# Tuning a minibinder against an MTH938/NDUFAF3 family protein

The starting design was a 94-residue minibinder that rested two helices and their connecting loop against an MTH938/NDUFAF3 family protein from Caulobacteraceae.

Target sequence: MLILQDEARPWPVRSLAELTPEQFAEVIGLGAREVEFVLLGVGQVNAQPPRAVREALARAGIGLEFMDTPTAARTYNLLTAEGRRLAAALIAI

Starting binder: PSRRQRNFLREKERLKEYRKEYPDVPDSLFDDAELLVDLLILGKESHKRTQKYIFKSIARRLKEGGYDISPFRELFELLLNNGIISKEEYEEVN

The predicted pose of the binder on its target:
Amino acid sequence: MLILQDEARPWPVRSLAELTPEQFAEVIGLGAREVEFVLLGVGQVNAQPPRAVREALARAGIGLEFMDTPTAARTYNLLTAEGRRLAAALIAI
Amino acid sequence: PSRRQRNFLREKERLKEYRKEYPDVPDSLFDDAELLVDLLILGKESHKRTQKYIFKSIARRLKEGGYDISPFRELFELLLNNGIISKEEYEEVN
């Protein structure tokens, strides 16, 4: 699931291993003014995403923070309630 | 678990006890403090921005609501000692 500007969108990413920069094209297209950083929920257990993903977001001026999906969802809700501009990219568990 | 991880786990338990001792402090502040400890347990390297933003949210709400900061002092010390907040930020809330 991809959450942009508080709207959930289909995001057909099933595992961290298949994650690619192309799957962030909508986030990158919004730009760094609309999205300060991405909260990536990597699944049930925390694991590091591919380097290429962070690099692609960084070239657009967008940060990346990753954690297990349940923690990412809780953190997204807190930070958006505080007025932070971020996206959530959540791999289902 | 490492000594650092055990310290974080101990802080999480301390927050649960403080919730009982400080009923006038909103549950949402304790919930968010426990989330911040959860992020420390996961590792600070990939969560520094998030950790600082949660700290700022807690600090702002404590100040605006005039709530007792005593139950959160150890958490703020952990954030300082782990380089998540500056000495100036720590002293501002104490």

On the binder's second helix, Leu35, Leu39 and Leu42 lay against target Arg74, Met67 and Thr71, respectively. The loop and the start of the third helix met a target strand at Glu65 and Phe66. Further along, binder Tyr53 covered target Phe37 and Leu79, while binder Arg49 and Arg60 formed salt bridges with target Glu36 and Glu82.

All structures and binding verdicts here were computed rather than measured. Each variant was built from, and compared with, the best design so far, called the reference.

## The two helices and their connecting loop

The first variant changed leucine 35 to histidine and leucine 42 to lysine, and predicted binding stayed put. His35 remained against target Arg74 and added a hydrogen bond to target Thr75. Lys42 replaced packing on target Thr71 with a hydrogen bond and formed a salt bridge with target Asp68. The new polar contacts may only have repaid the cost of shedding water. The starting design remained the reference.

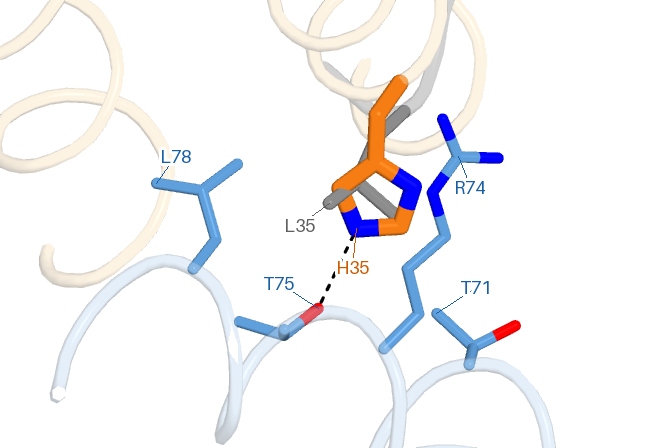
Leucine 35 to histidine beside target Thr71, Arg74, Thr75 and Leu78, with the old side chain gray, the new one orange and target residues blue. These views use one predicted model apiece and draw its polar contacts as dashes; the text follows the consensus of the predictions, so the two can differ.

Binding-wise, the variant taking lysine 48 to methionine and arginine 60 to lysine was predicted to be unchanged, and it was set aside. Either side chain at position 48 only grazed target Glu65. Lys60 lost the salt bridge to target Glu82, although its positive charge may have preserved some attraction. In the loop, hydrogen bonding to target Phe66 shifted from binder His47 to Ser46.

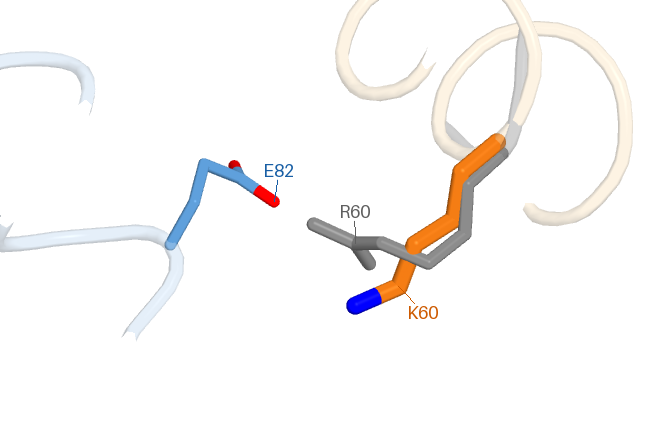
Arginine 60 to lysine, shown with target Glu82.

When serine 46 was mutated to glutamine, the computed verdict for binding was improvement. Serine had scarcely reached target Glu65 and Phe66, whereas the longer glutamine settled against Phe66. That packing may have outweighed the loss of a backbone hydrogen bond from binder Arg49 to target Glu65. This variant became the reference.

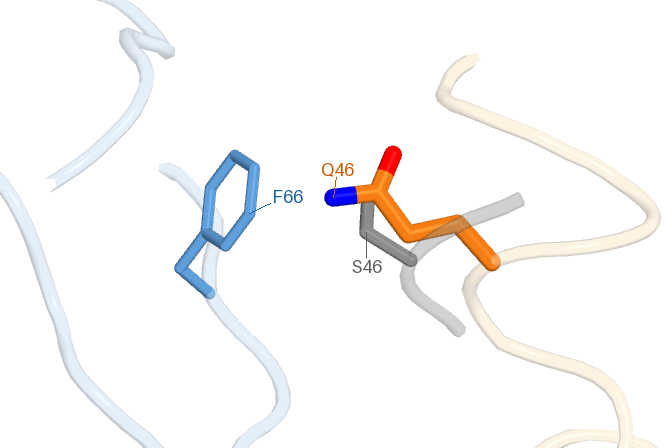
Serine 46 to glutamine, shown with target Phe66.

## Along the helical faces

Once arginine 60 was changed to phenylalanine, the binder was predicted to hold the target more loosely. The salt bridge to target Glu82 disappeared, and the ring found no lasting contact in its place. An uncharged aromatic group seemed a poor partner for this carboxylate, and Arg60 stayed.

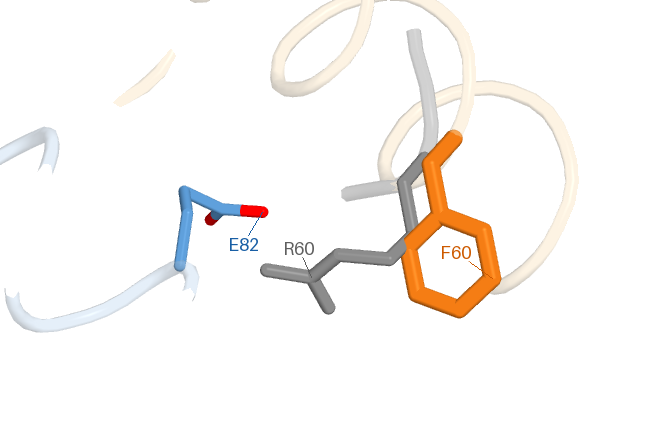
Arginine 60 to phenylalanine, shown with target Glu82.

With leucine 42 changed to tyrosine and arginine 60 to isoleucine, the modelled grip was looser than before. Leu42 had rested on target Asn46 and Thr71, but Tyr42 made no consistent contact, and Ile60 merely brushed target Glu82. A new salt bridge from binder Asp32 to target Arg74 and the return of binder Arg49's backbone bond apparently did not compensate. Either mutation could have been responsible, and neither was kept.

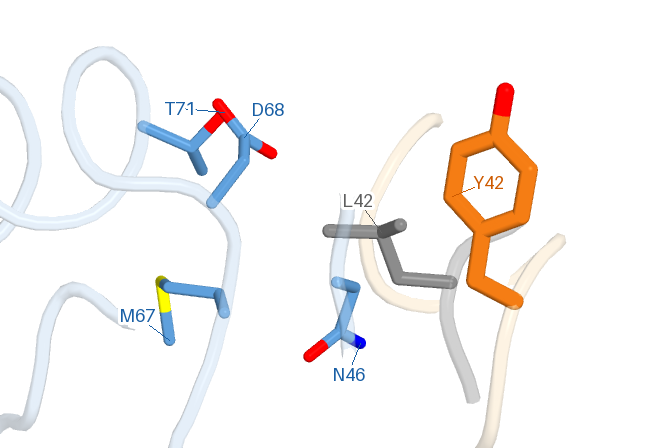
Leucine 42 to tyrosine, shown with target Asn46, Met67, Asp68 and Thr71.

Modelled next was arginine 60 to glutamine, which appeared to impair binding and was dropped. Glutamine is long and polar but neutral, and it hardly engaged target Glu82. Since only the lysine variant had held level at this position, positive charge seemed the likeliest requirement.

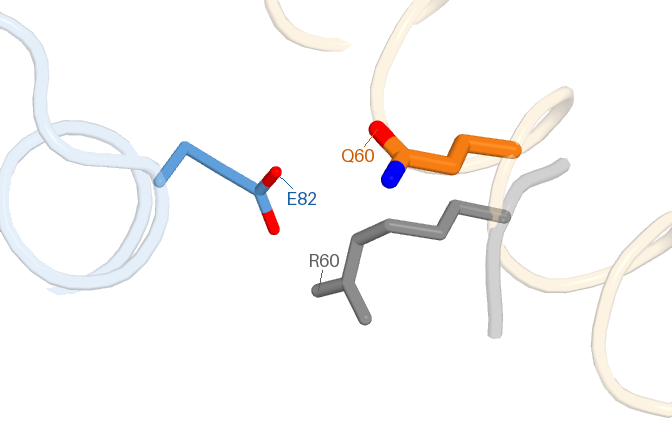
Arginine 60 to glutamine, shown with target Glu82.

On mutating threonine 50 to tyrosine, predicted binding went down sharply. Threonine had hydrogen-bonded to target Glu65, but with tyrosine the binder could not be placed reliably, leaving no new contacts to interpret. The ring was plausibly too large for this spot. The reference kept Thr50.

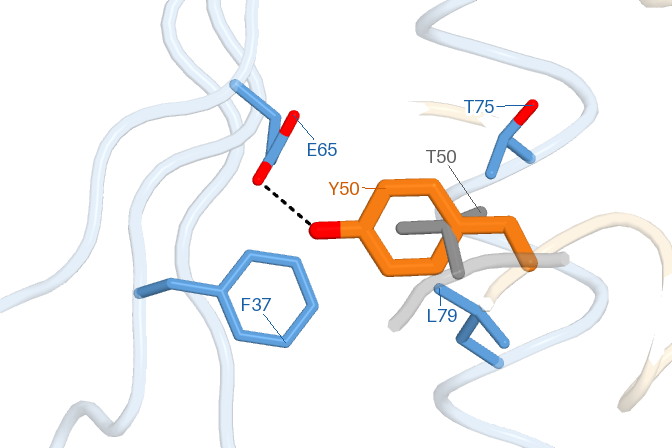
Threonine 50 to tyrosine, shown with target Phe37, Glu65, Thr75 and Leu79.

## The loop and its flanks

In terms of predicted binding, the variant combining leucine 42 to glutamine with histidine 47 to asparagine was improved. Where leucine had simply leaned on target Asn46 and Thr71, Gln42 hydrogen-bonded to target Thr71 and to both the side chain and backbone of target Asp68. It also touched target Met67 and bonded through its own backbone to target Asn46. An amide can both donate and accept hydrogen bonds, which probably suited this polar patch.

Asn47 gave up histidine's bond to the backbone of target Phe66, but neighbouring Gln46 gained a backbone-to-backbone bond there and a hydrogen bond to target Asn46. This variant alone could not divide the credit, and both mutations entered the reference.

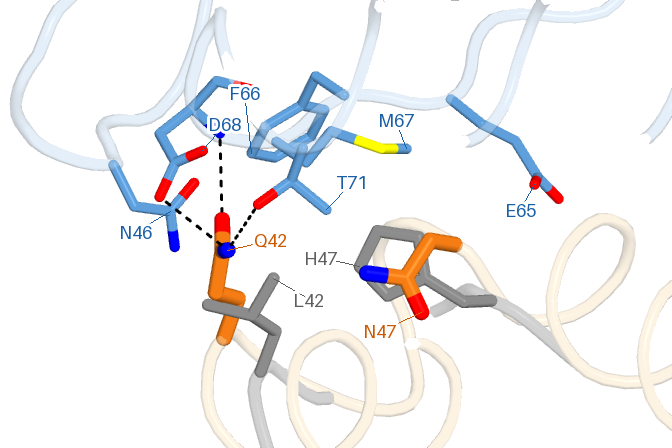
Leucine 42 to glutamine and histidine 47 to asparagine, shown with target Asn46, Glu65, Phe66, Met67, Asp68 and Thr71.

When lysine 48 was switched to arginine, the computed verdict was no change, so lysine stayed. Both bonded to target Glu65 through the binder's backbone, which may explain why the side chain mattered little. An extra hydrogen bond from binder Arg49 to the backbone of target Glu36 brought no evident benefit.

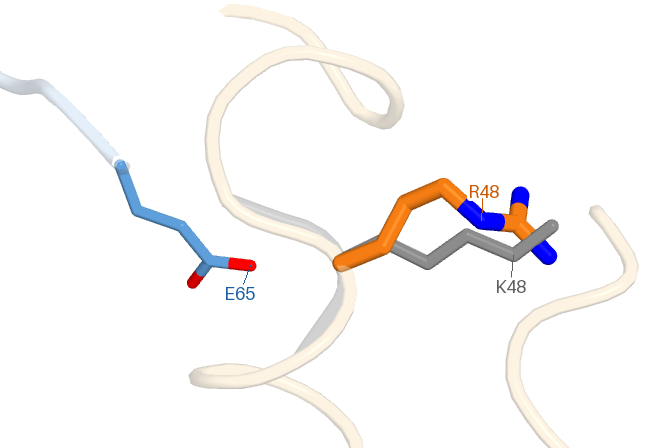
Lysine 48 to arginine, shown with target Glu65.

Once aspartate 38 was changed to glutamate and serine 57 to glycine, the binder was expected to bind much as before. Position 38 lost its salt bridge with target Arg74 and came near the like charge of target Asp68. Gly57 lost serine's hydrogen bond to target Glu82, and binder Leu39 and Tyr53 each shed some packing, although binder Arg49 again gained its extra bond. These mostly unfavourable changes did not explain the level result. Neither mutation was carried forward.

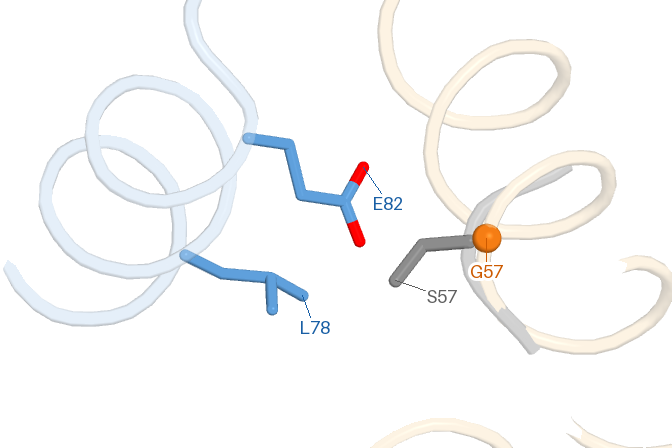
Serine 57 to glycine, shown with target Leu78 and Glu82.

Modelled in this case was the reversal of asparagine 47 to histidine, and it appeared to weaken binding. Histidine regained its bond to the backbone of target Phe66 and lay against target Met67. Meanwhile, binder Gln46 lost its backbone pairing with that phenylalanine and its bond to target Asn46, and binder Gln42 left target Met67. This isolated a benefit of Asn47 alongside Gln42, perhaps because the smaller residue left its neighbours room to engage. Asn47 was retained.

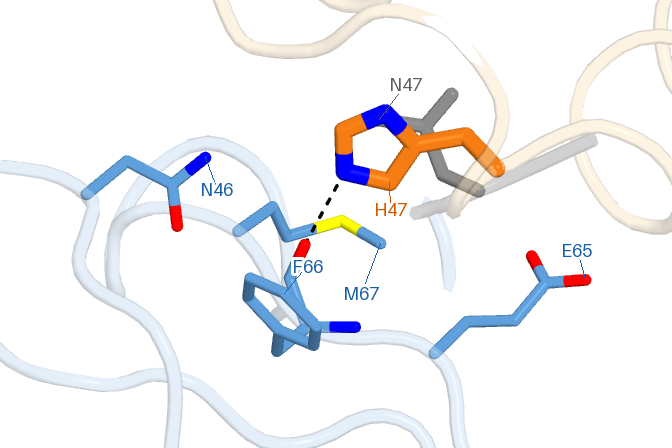
Asparagine 47 to histidine, shown with target Asn46, Glu65, Phe66 and Met67.

## Against the target's strands

With tyrosine 53 mutated to histidine, predicted binding went down. His53 still touched target Phe37 and Leu79, but lost tyrosine's hydrogen bond to target Glu36 and its packing against target Glu36 and Arg84. The smaller ring apparently covered the hydrophobic patch without reaching its charged rim. Tyr53 stayed.

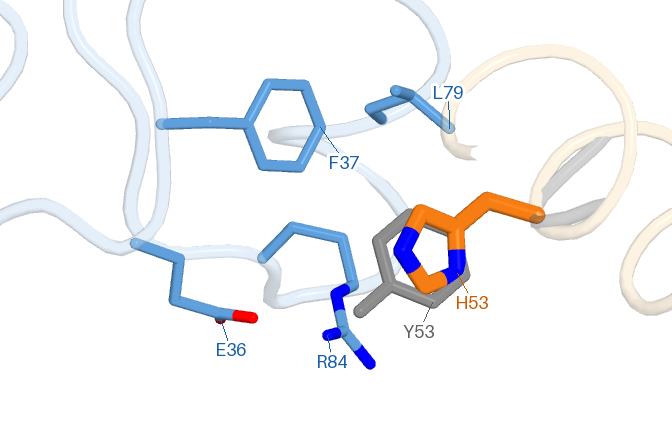
Tyrosine 53 to histidine, shown with target Glu36, Phe37, Leu79 and Arg84.

The arginine 49 to phenylalanine variant had a looser computed grip than the reference and was discarded. Phe49 kept the backbone bond to target Glu65 and leaned on that residue, but lost the salt bridge to target Glu36 and the contact with target Phe37. Arginine probably fitted because it offered both a charged tip and a long stem for packing.

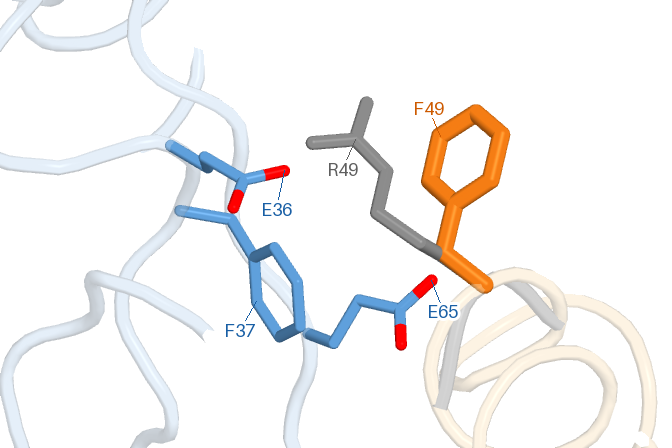
Arginine 49 to phenylalanine, shown with target Glu36, Phe37 and Glu65.

As for predicted binding, the lysine 48 to leucine variant was unchanged and was not kept. The backbone bond to target Glu65 survived again. Together with the methionine and arginine variants, this suggested a position largely indifferent to its side chain.

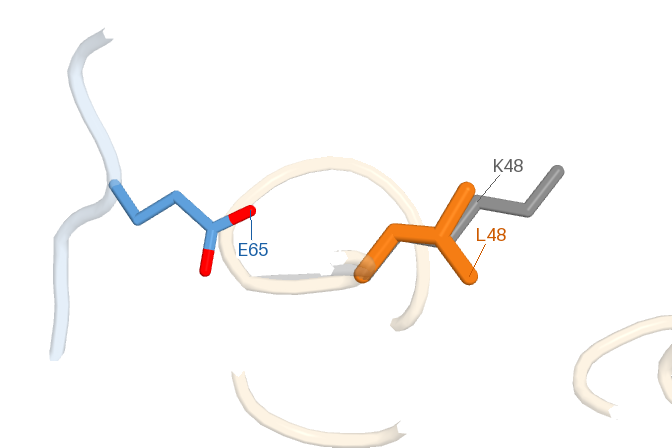
Lysine 48 to leucine, shown with target Glu65.

When glutamine 46 was mutated to arginine, the prediction for binding was no change. Arg46 preserved the packing and backbone pairing with target Phe66, but lost glutamine's side-chain bonds to target Asn46 and Phe66. Binder Gln42 also slipped off target Met67. The preserved contacts were presumably the more important ones, and the reference kept Gln46.

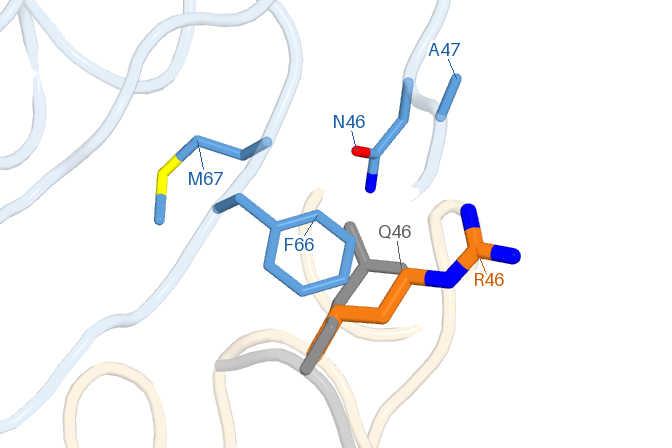
Glutamine 46 to arginine, shown with target Asn46, Ala47, Phe66 and Met67.

Once threonine 50 was changed to serine, the binder was predicted to bind more tightly. Serine kept both the backbone and side-chain hydrogen bonds to target Glu65 while giving up contact with target Thr75. Binder Arg49 moved some packing from target Glu36 to Glu65. Removing a methyl group may have eased a cramped site, consistent with the tyrosine result, though the contacts alone did not establish this. Ser50 joined the reference.

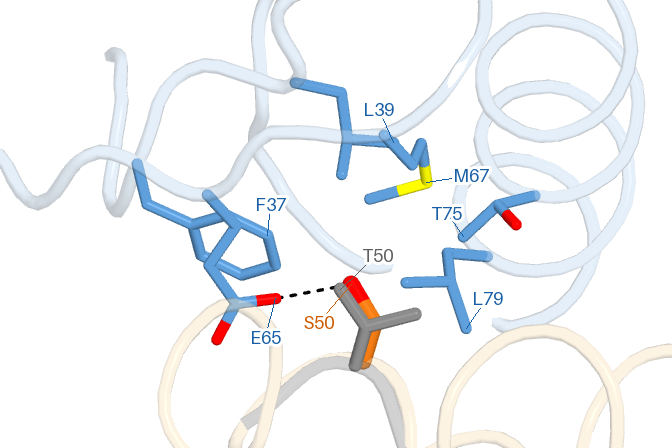
Threonine 50 to serine, shown with target Phe37, Leu39, Glu65, Met67, Thr75 and Leu79.

## The whole interface

The best design overall carried four mutations: leucine 42 to glutamine, serine 46 to glutamine, histidine 47 to asparagine and threonine 50 to serine. Its predicted binding was far better than that of the starting design, and its interface was modelled with confidence.

Final binder: PSRRQRNFLREKERLKEYRKEYPDVPDSLFDDAELLVDLLIQGKEQNKRSQKYIFKSIARRLKEGGYDISPFRELFELLLNNGIISKEEYEEVN

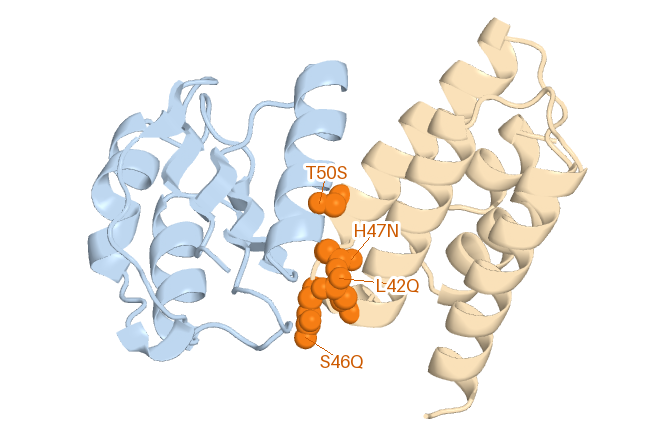
The final complex, with the target pale blue, the binder pale orange and side chains that differ from the start as orange spheres.

Around the target strand from Glu65 to Met67, the predictions favored close backbone contact supported by polar side chains. On the binder, that meant glutamine at 42 paired with a compact asparagine at 47, a long residue such as glutamine or arginine at 46, and a small serine at 50. Position 48 tolerated every replacement tried.

Along the binder's third helix, they favored arginine at 49 facing target Glu36, tyrosine at 53 spanning the hydrophobic patch and its rim, and a positive charge at 60 facing target Glu82. The choices they argued against were a bulky ring at 50 above all, then histidine at 47 or 53, phenylalanine at 49 and neutral side chains at 60.